# Editing a minibinder against Porphyromonas fasciclin

The target was fasciclin from Porphyromonas, possibly a single domain of it: MMKHILNFTIAAVVTMFTMASCTKFDIVDTGSSNGDHDMVMWDYFKADPYNWDSIMVMANHAGVKDIFDGTSKYGKDITFFGITNHSIRRYLLTNDLQKVTDIPADECREIILSNLIAGAMLVDDFIEGKPSEDTNELIGTGGKKYTTFSGKTLWIYTIKEPFGGVPQAGAKSIQIVALDTQKRIRVASTDIKTRTGVVQALDYNFTIKDI

The starting design was a minibinder of 77 residues: MTPEEIVEIFIEYQRDNGGKPTPRMDALFLKAAQDPRIKRQMKAIIAVYDRYDPRNLNDEQLEALGEELVEAARREQ

The predicted pose of the binder on its target:
């Protein structure tokens, strides 16, 4: 392999990472309030198929559409940590699957229940916290633990993101630490209010089963 | 499409993952659905990338990550 060609390409990659890292840390799109949607959560998904078409297929396959209609035993007072189409496309790709219904129905149900907690929680309903200063410690200070409908434990806290290089000058973001996997997850778009609960939309590249 | 191009598109997408997806990444997903070579290369890139947190990497470590991503994609070419 010609070192000169490889070095040029890698330098371009490093430059993009360097620019992205600086922008990524200083300006994080935590989303803004998406306002009230005068509909059940299922109908909110139908209105935005670019983001939610695949989770609807998954929920139907799993037999849990009623959770998102507000007619299940879990009621209407819930938070869904929303899995967008990009996350599901990535899961299908990495698992050599062709379509959502190739995922076993019981697995689809486990995935969905793992992303649900009781309570319609807005960003301001979560407790402020800080990540641990010790990189060997998973849980920092503040925040609160929540149990998902599948029995997973999440430590959830909020922080104010930096803006323009100024610490804590930006929007408040929701940070999730999945204790069962030791993975950190962020909410990309906050406070999607529906008649049957709140959606906190996860990063588009969220890795399914990190929760 | 070259391994270098696939890596570039993937890195661009990661830059704004809290905001919104990029048109180039959307196109890449569609191509991967139709082309087993692109699919294998994307899987290899994702497997490497998921082992790191770029927020904790210095410039030298980012360069090494870029090398690893390109080599992973090339091995599946």
């Amino acid at each position: 392999m010609m070192k000169h060609i490889l070095n040029f390409t890698i330098a371009a990659v490093v430059t993009m990472f360097t620019m992205a890292s600086c922008t990524k840390f200083d300006i994080v799109d935590t989303g803004s309030s998406n306002g009230d949607h005068d509909m059940v959560m299922w109908d909110y998904f139908k209105a935005d198929p670019y983001n939610w078409d695949s989770i609807m297929v998954m929920a139907n396959h799993a037999g849990v559409k009623d959770i998102f209609d507000g007619t299940s035993k879990y009621g209407k007072d819930i938070t869904f940590f929303g899995i967008t189409n990009h996350s599901i496309r990535r899961y299908l790709l990495t698992n050599d699957l062709q379509k959502v219904t190739d995922i076993p129905a019981d697995e689809c149900r486990e995935i969905i229940l793992s992303n649900l907690i009781a309570g319609a929680m807005l960003v301001d309903d979560f407790i402020e916290g800080k990540p641990s200063e010790d990189t060997n410690e998973l849980i920092g200070t503040g925040g609160k633990k929540y149990t998902t409908f599948s029995g997973k434990t999440l430590w959830i806290y909020t922080i104010k993101e930096p803006f323009g290089g100024v610490p804590q000058a930006g929007a408040k973001s929701i940070q999730i630490v999945a204790l069962d996997t030791q993975k950190r997850i962020r909410v990309a778009s906050t406070d999607i209010k529906t008649r049957t609960g709140v959606v906190q939309a996860l990063d588009y590249n969220f890795t399914i089963k990190d929760i | 499409m070259t391994p270098e191009e696939i890596v570039e598109i993937f890195i661009e997408y990661q830059r704004d993952n809290g905001g919104k997806p990029t048109p180039r990444m959307d196109a890449l997903f569609l191509k991967a659905a139709q082309d087993p070579r692109i699919k294998r290369q994307m899987k290899a890139i994702i497997a490497v990338y998921d082992r790191y947190d770029p927020r904790n990497l210095n410039d030298e470590q980012l360069e090494a990550l870029g090398e690893e991503l390109v080599e992973a994609a090339r091995r599946e070419q």

The site centred on a helical stretch of the target carrying His86, Arg89, Arg90, Leu93 and Thr94, bordered by target Tyr50, Asp96, Tyr204 and Asn205. The binder met this mixture of charged, polar and nonpolar groups with its first three helices and a loop. Other contacts, mostly from helices 1 and 4, ran along the target's hydrophobic N-terminal segment.

All structures and effects described here came from a predictive model rather than from measurement, and real binding may differ. Each round edited the parent sequence, meaning the best binder so far, and its edits were carried forward only if the variant ranked higher. Edits came in pairs, so explanations that single out one of them are inferences.

## Round 1: Lys20→Val and Pro21→Trp

The loop edits Lys20→Val and Pro21→Trp lowered predicted affinity. Val20 gave up a faint contact with target Tyr204. Pro21 had rested against target Tyr50, His86 and Tyr204, whereas tryptophan traded Tyr204 for Arg89 and added a backbone hydrogen bond to Tyr50. The binder shifted, perhaps to accommodate the larger ring, and its Tyr13 lost a hydrogen bond to target His86.

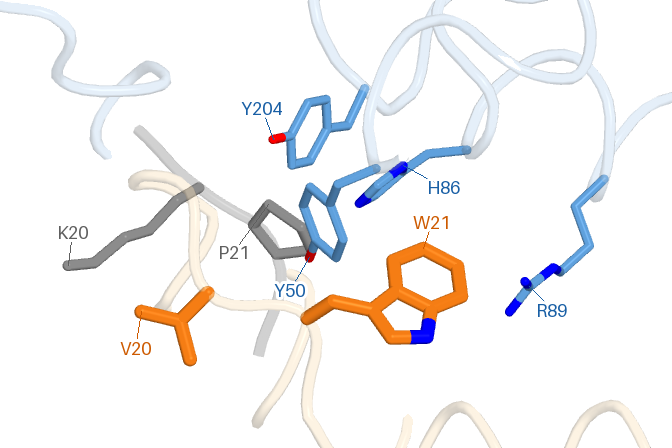
Pro21→Trp and Lys20→Val, with old side chains in gray, new ones in orange, and target Tyr50, His86, Arg89 and Tyr204 in blue. Here and below, any dashes link polar atoms that lie close in one sampled model; the text follows the consensus of the predictions, so the two can differ.

## Round 2: Arg15→Met and Lys39→Ile

With Arg15→Met and Lys39→Ile, computed binding went down sharply. Arg15 in helix 1 had touched target Ala20, while Lys39 in helix 3 had lain against target Leu93 and formed a salt bridge with Asp96. Isoleucine cannot supply that charge pairing, but the variant could not be placed reliably, leaving the cause uncertain.

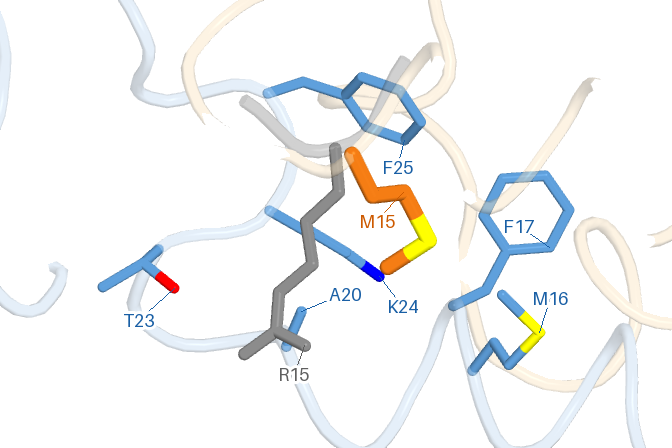
Arg15→Met, shown with target Met16, Phe17, Ala20 and Phe25.

## Round 3: Pro21→Gln and Ile46→Gln

The variant carrying Pro21→Gln and Ile46→Gln was far inferior by the score. Flexible, polar glutamines replaced the rigid proline beside the target's aromatic rings and the helix 3 isoleucine against target Arg90. Poorer nonpolar packing was a plausible cause, although no dependable structure emerged to show it.

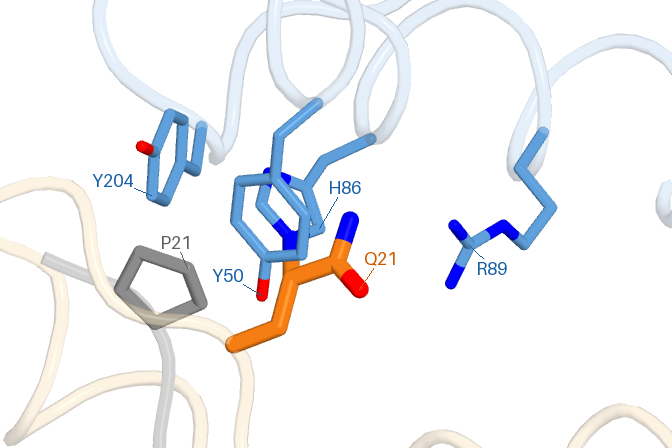
Pro21→Gln near target Tyr50, His86, Arg89 and Tyr204.

## Round 4: Met42→Gln and Arg74→Lys

Met42→Gln and Arg74→Lys left predicted affinity about the same, and the parent sequence was retained. Gln42 in helix 3 lay against target Leu93 as methionine had, while Lys74 in helix 4 let go of target Met1. The binder shifted and picked up other contacts, including a salt bridge from its Arg55 to target Glu161, which may have offset the losses.

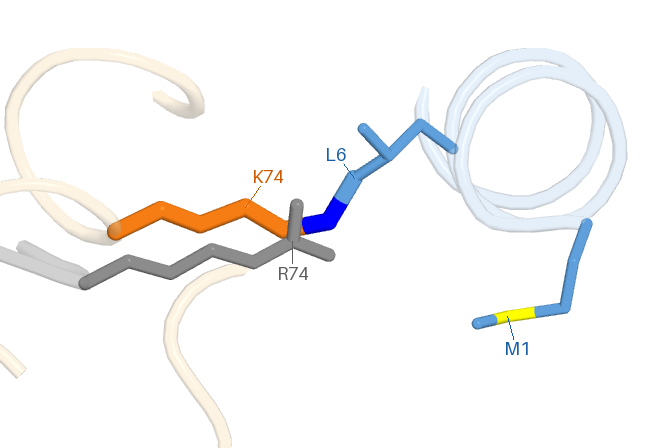
Arg74→Lys with target Met1 and Leu6.

## Round 5: Lys39→Val and Arg74→Met

Computed binding went down after Lys39→Val and Arg74→Met. The short, neutral valine lost the salt bridge to target Asp96 and scarcely reached Leu93. Met74 made no stable contact, but losing target Met1 had been tolerated in round 4, which pointed to position 39 as the likelier cause.

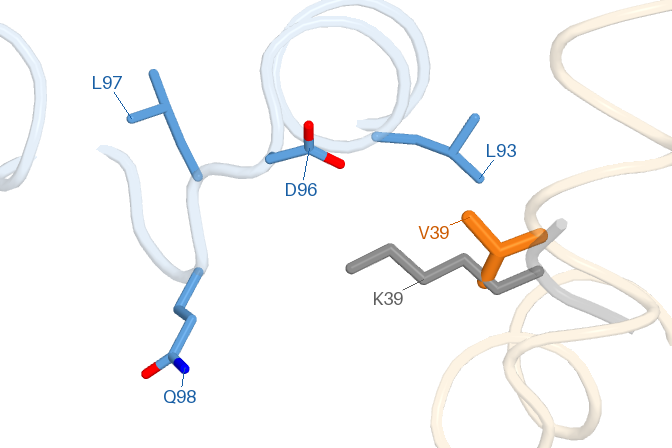
Lys39→Val beside target Leu93, Asp96, Leu97 and Gln98.

## Round 6: Ile46→Tyr and Arg55→Asn

Ile46→Tyr and Arg55→Asn gave higher predicted affinity, and both entered the parent sequence. Tyr46 kept the contact with target Arg90, offering an aromatic face of the kind that suits arginine. In the following binder loop, Arg55 had sat near the similarly positive target Arg186. Asparagine removed that likely repulsion and hydrogen-bonded to the backbone of target Phe25. Either edit could have contributed.

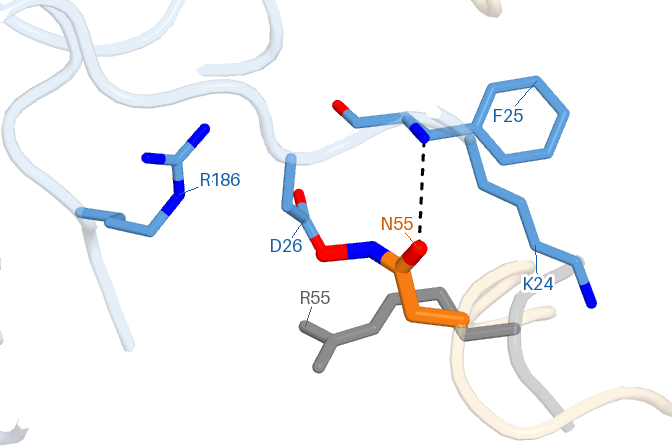
Arg55→Asn with target Lys24, Phe25, Asp26 and Arg186.

## Round 7: Tyr46→Ile and Leu62→Phe

Combining Tyr46→Ile with Leu62→Phe produced a design far inferior by the score to the new parent sequence. The binder moved, and Ile46 met target Thr94 instead of Arg90. Leu62 in helix 4 had nestled against target Phe17, Thr18 and Phe25, but phenylalanine found no lasting partner despite its larger hydrophobic surface.

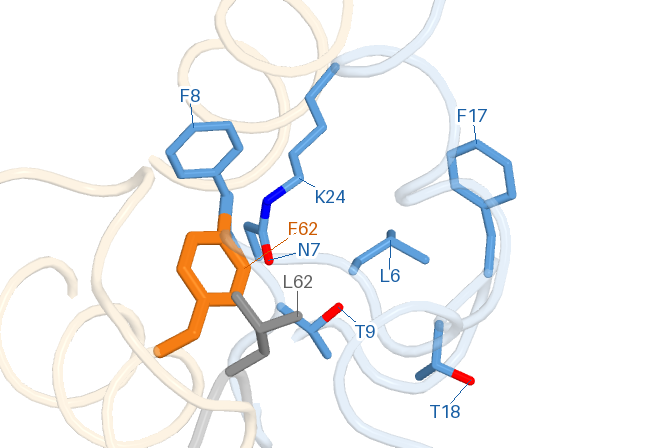
Leu62→Phe, shown with target residues including Phe17, Thr18 and Lys24.

## Round 8: Glu4→Asp and Asp26→Ser

Computed binding held roughly steady with Glu4→Asp and Asp26→Ser, so neither was kept. The shorter Asp4 no longer reached target Thr9. In helix 2, Ser26 preserved the hydrogen bond to target Tyr50 but lost the salt bridge to Arg89. New hydrogen bonds in the shifted complex, including one from binder Tyr46 to target His86, may have compensated.

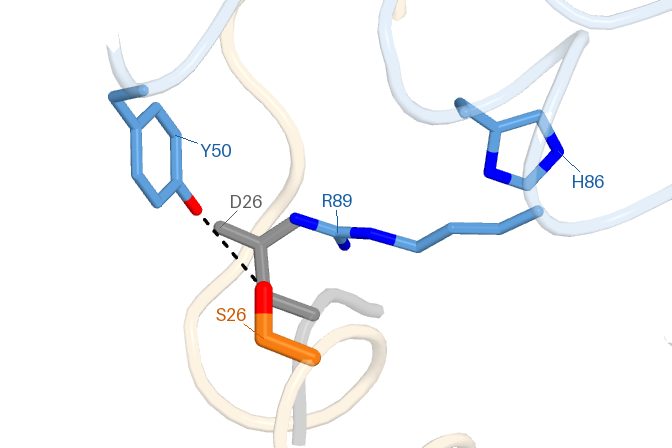
Asp26→Ser beside target Tyr50, His86 and Arg89.

## Round 9: Arg15→Met and Lys43→Ile

Predicted affinity was much lower with Arg15→Met and Lys43→Ile. Arg15 had been donating a hydrogen bond to the backbone of target Met16, which a methionine side chain cannot do. Lys43 in helix 3 had spanned target Leu93 and Thr94 and paired with Asp96, whereas isoleucine kept only Leu93. Both edits thus removed polar links that may have held the binder in position.

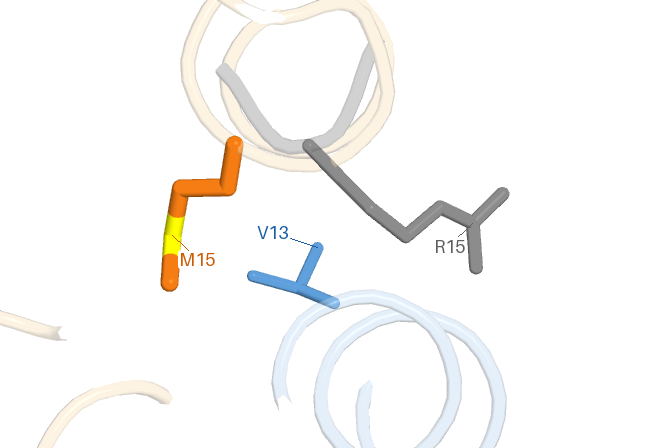
Arg15→Met near target Val13, with the old binder overlaid on the new pose.

## Round 10: Tyr46→Leu and Leu62→Met

Tyr46→Leu and Leu62→Met sent computed binding steeply down. Much as in round 7, position 46 moved from target Arg90 to Thr94, and position 62 lost its packing around target Phe17. The repetition suggested that side-chain shape mattered beyond hydrophobicity, although it did not separate the two positions.

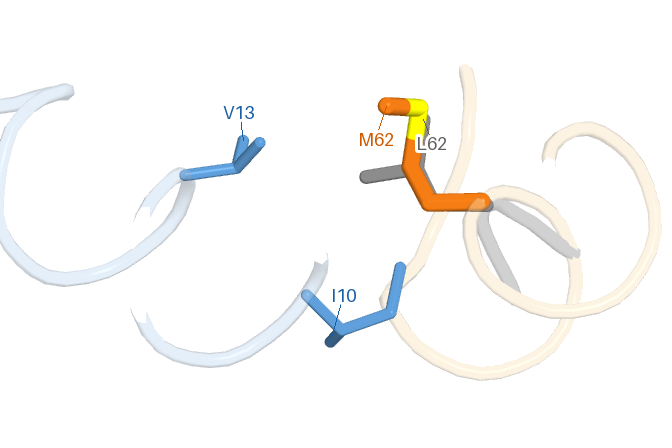
Leu62→Met with target Ile10 and Val13, the old binder superimposed on the new pose.

## Round 11: Glu8→Trp and Tyr46→Asp

By the score, Glu8→Trp with Tyr46→Asp was far inferior. Glu8 in helix 1 had contacted target Met16, and Tyr46 had lain against target Arg90. Aspartate might seem a natural partner for arginine, but it offers little packing surface and is a poor helix former. The predicted arrangement was too uncertain to distinguish this explanation from the added bulk of Trp8.

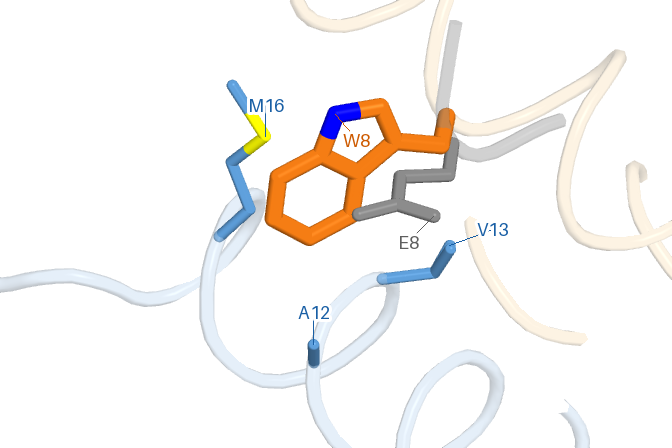
Glu8→Trp near target Ala12, Val13 and Met16.

## Round 12: Phe29→Leu and Glu67→Gln

After Phe29→Leu and Glu67→Gln, predicted affinity was far lower. The Phe29 ring in helix 2 had stretched across target Arg89, Arg90 and Leu93, while the smaller leucine reached only Arg89. Position 67 in helix 4 merely grazed target Ile10 and Val14 in both designs, so the missing ring was the more probable cause.

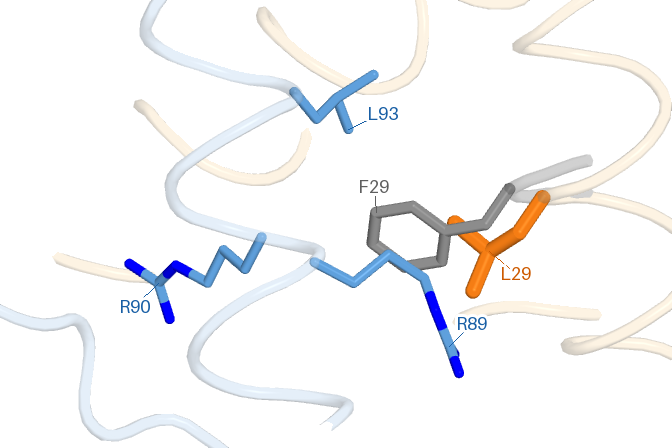
Phe29→Leu beside target Arg89, Arg90 and Leu93.

## Round 13: Met25→Tyr and Tyr46→Gln

Computed binding went far down with Met25→Tyr and Tyr46→Gln. Met25 in helix 2 had only brushed target Arg89, and the variant gave no trustworthy placement from which to read new contacts. The result fitted a preference for the Tyr46 ring against target Arg90, though crowding by Tyr25 remained possible.

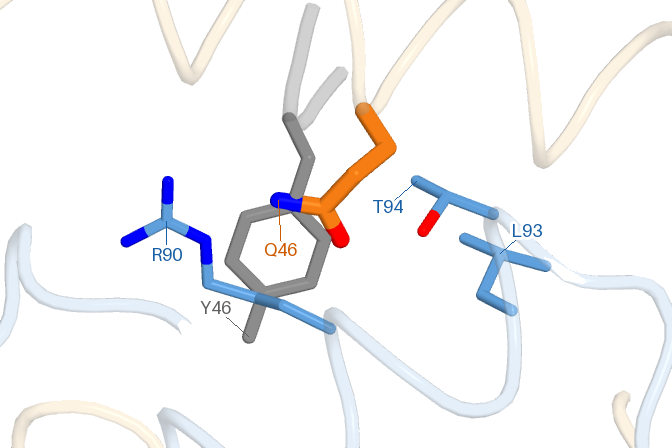
Tyr46→Gln with target Arg90, Leu93 and Thr94.

## Round 14: Asp26→Pro and Lys43→Asn

Asp26→Pro and Lys43→Asn made the design inferior by the score. Proline touched target Arg89 but lost both that salt bridge and the hydrogen bond to target Tyr50. Asn43 hydrogen-bonded to target Thr94 and no longer paired with Asp96. The binder shifted and formed other hydrogen bonds, apparently without recovering what it had lost.

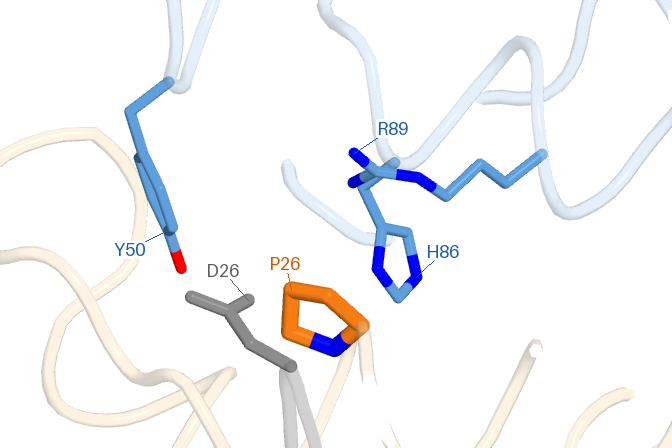
Asp26→Pro near target Tyr50, His86 and Arg89.

## Round 15: Gln14→Met and Asp50→Trp

The pair Gln14→Met and Asp50→Trp yielded much lower predicted affinity. Gln14 in helix 1 had made hydrogen bonds with target Tyr204 and Asn205, and Asp50 in helix 3 had formed a salt bridge with target Arg90. No reliable complex was obtained, but the hydrophobic replacements were presumably poor substitutes for an amide and a negative charge.

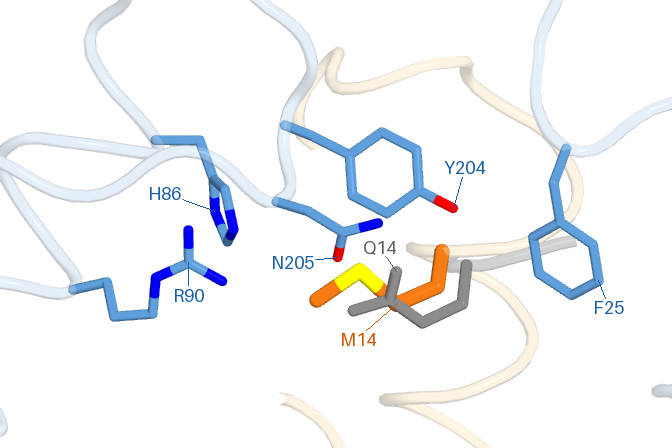
Gln14→Met with target Phe25, His86, Arg90, Tyr204 and Asn205.

## Round 16: Tyr13→Gln and Asp16→Thr

With Tyr13→Gln and Asp16→Thr, computed binding went up sharply, and both joined the parent sequence. Gln13 in helix 1 kept the hydrogen bond to target His86 while shedding tyrosine's other contacts with His86 and Tyr204. Loop position 16 exchanged a faint contact with target Tyr204 for one with Ile27.

The binder resettled, bringing its Met25 against target His86 and its Gly18 into a backbone hydrogen bond with target Tyr204. A slimmer residue at 13 may have allowed this fit, although removing the charge at 16 could also have helped.

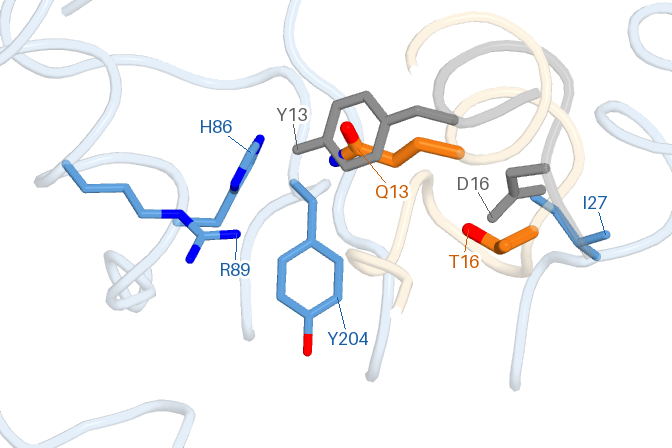
Tyr13→Gln and Asp16→Thr with target Ile27, His86, Arg89 and Tyr204.

## Round 17: Tyr49→Trp and Asn56→Glu

The variant with Tyr49→Trp and Asn56→Glu was superior by the score and became the parent sequence. Both old residues had made only glancing contacts. Trp49 in helix 3 lay against target Asn205 and hydrogen-bonded to it, while Glu56 in the next loop formed a salt bridge with target Arg184. Greater reach and complementary charge plausibly outweighed the loss of binder Gly18's backbone hydrogen bond.

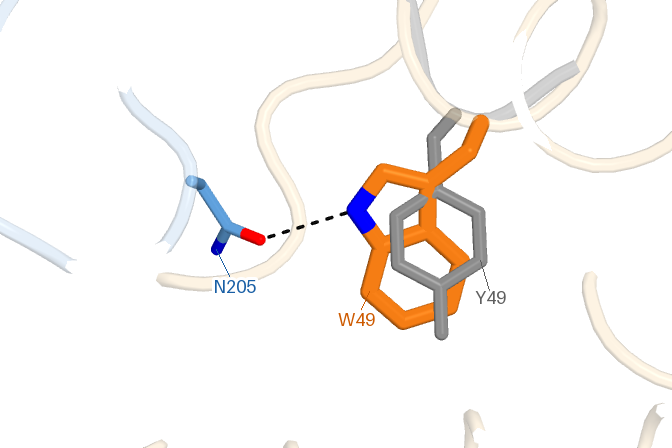
Tyr49→Trp beside target Asn205, with the old binder overlaid on the new pose.

## Round 18: Gly18→Ile and Ala32→Ile

Gly18→Ile and Ala32→Ile left predicted affinity far lower. Ile32 in helix 2 made fuller contact with target Leu93, but loop position 18 drifted from target Asp203 and Tyr204 toward Thr30. Binder Gln13 and Met25 lost target His86, even as helix 1 gained contacts with the target's N-terminal segment. The loop may have needed glycine's flexibility, or the extra bulk at 32 may have displaced the binder.

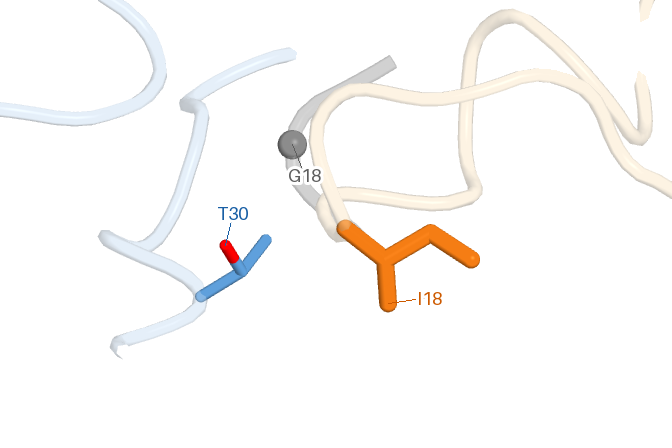
Gly18→Ile near target Thr30, with the old binder superimposed on the new pose.

## The resulting design

The best design was that of round 17, far superior to the start by the score and with a confidently predicted interface. It carried Tyr13→Gln, Asp16→Thr, Ile46→Tyr, Tyr49→Trp, Arg55→Asn and Asn56→Glu.

Its sequence was: MTPEEIVEIFIEQQRTNGGKPTPRMDALFLKAAQDPRIKRQMKAIYAVWDRYDPNELNDEQLEALGEELVEAARREQ

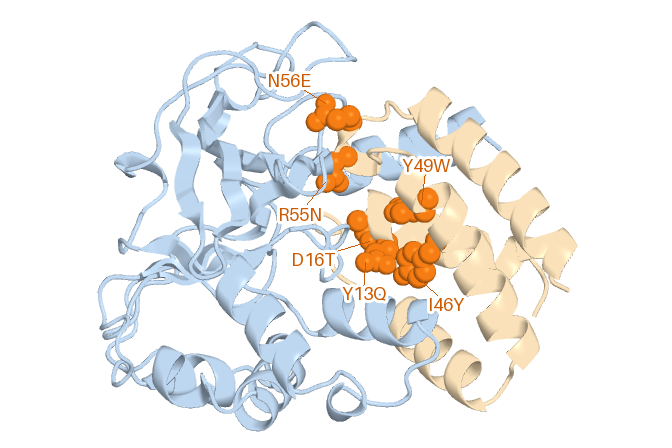
The whole final complex, with the target in pale blue, the binder in pale orange and side chains that differ from the start as orange spheres.

## What this target wants from a binder

The predictions favored aromatic packing against the target helix, surrounded by complementary charges. Binder Phe29 covered target His86, Arg89, Arg90 and Leu93, and binder Tyr46 lay on target Arg90 and Thr94. Around them, binder Lys39 and Lys43 paired with target Asp96, and binder Asp50 with target Arg90. Binder Asp26 engaged target Tyr50 and Arg89, although a variant with a hydrogen-bonding serine there was tolerated.

Near target His86 and Tyr204, the favored binder had glutamine at 13, glycine at 18 and proline at 21. Target Asn205 received hydrogen bonds from binder Gln14, Trp49 and Asn55, the last of which also bonded to target Asp203. Facing target Arg184 and Arg186, the predictions preferred a neutral residue at binder position 55 between the acidic Asp53 and Glu56. Contacts with the target's N-terminal segment were absent from the final interface.

The changes to avoid, judging from these paired edits, were removing the rings at binder positions 29 and 46, neutralizing the lysines at 39 and 43, enlarging the loop residues at 18 and 21, and replacing the polar partners at 14 and 50 with hydrophobic side chains.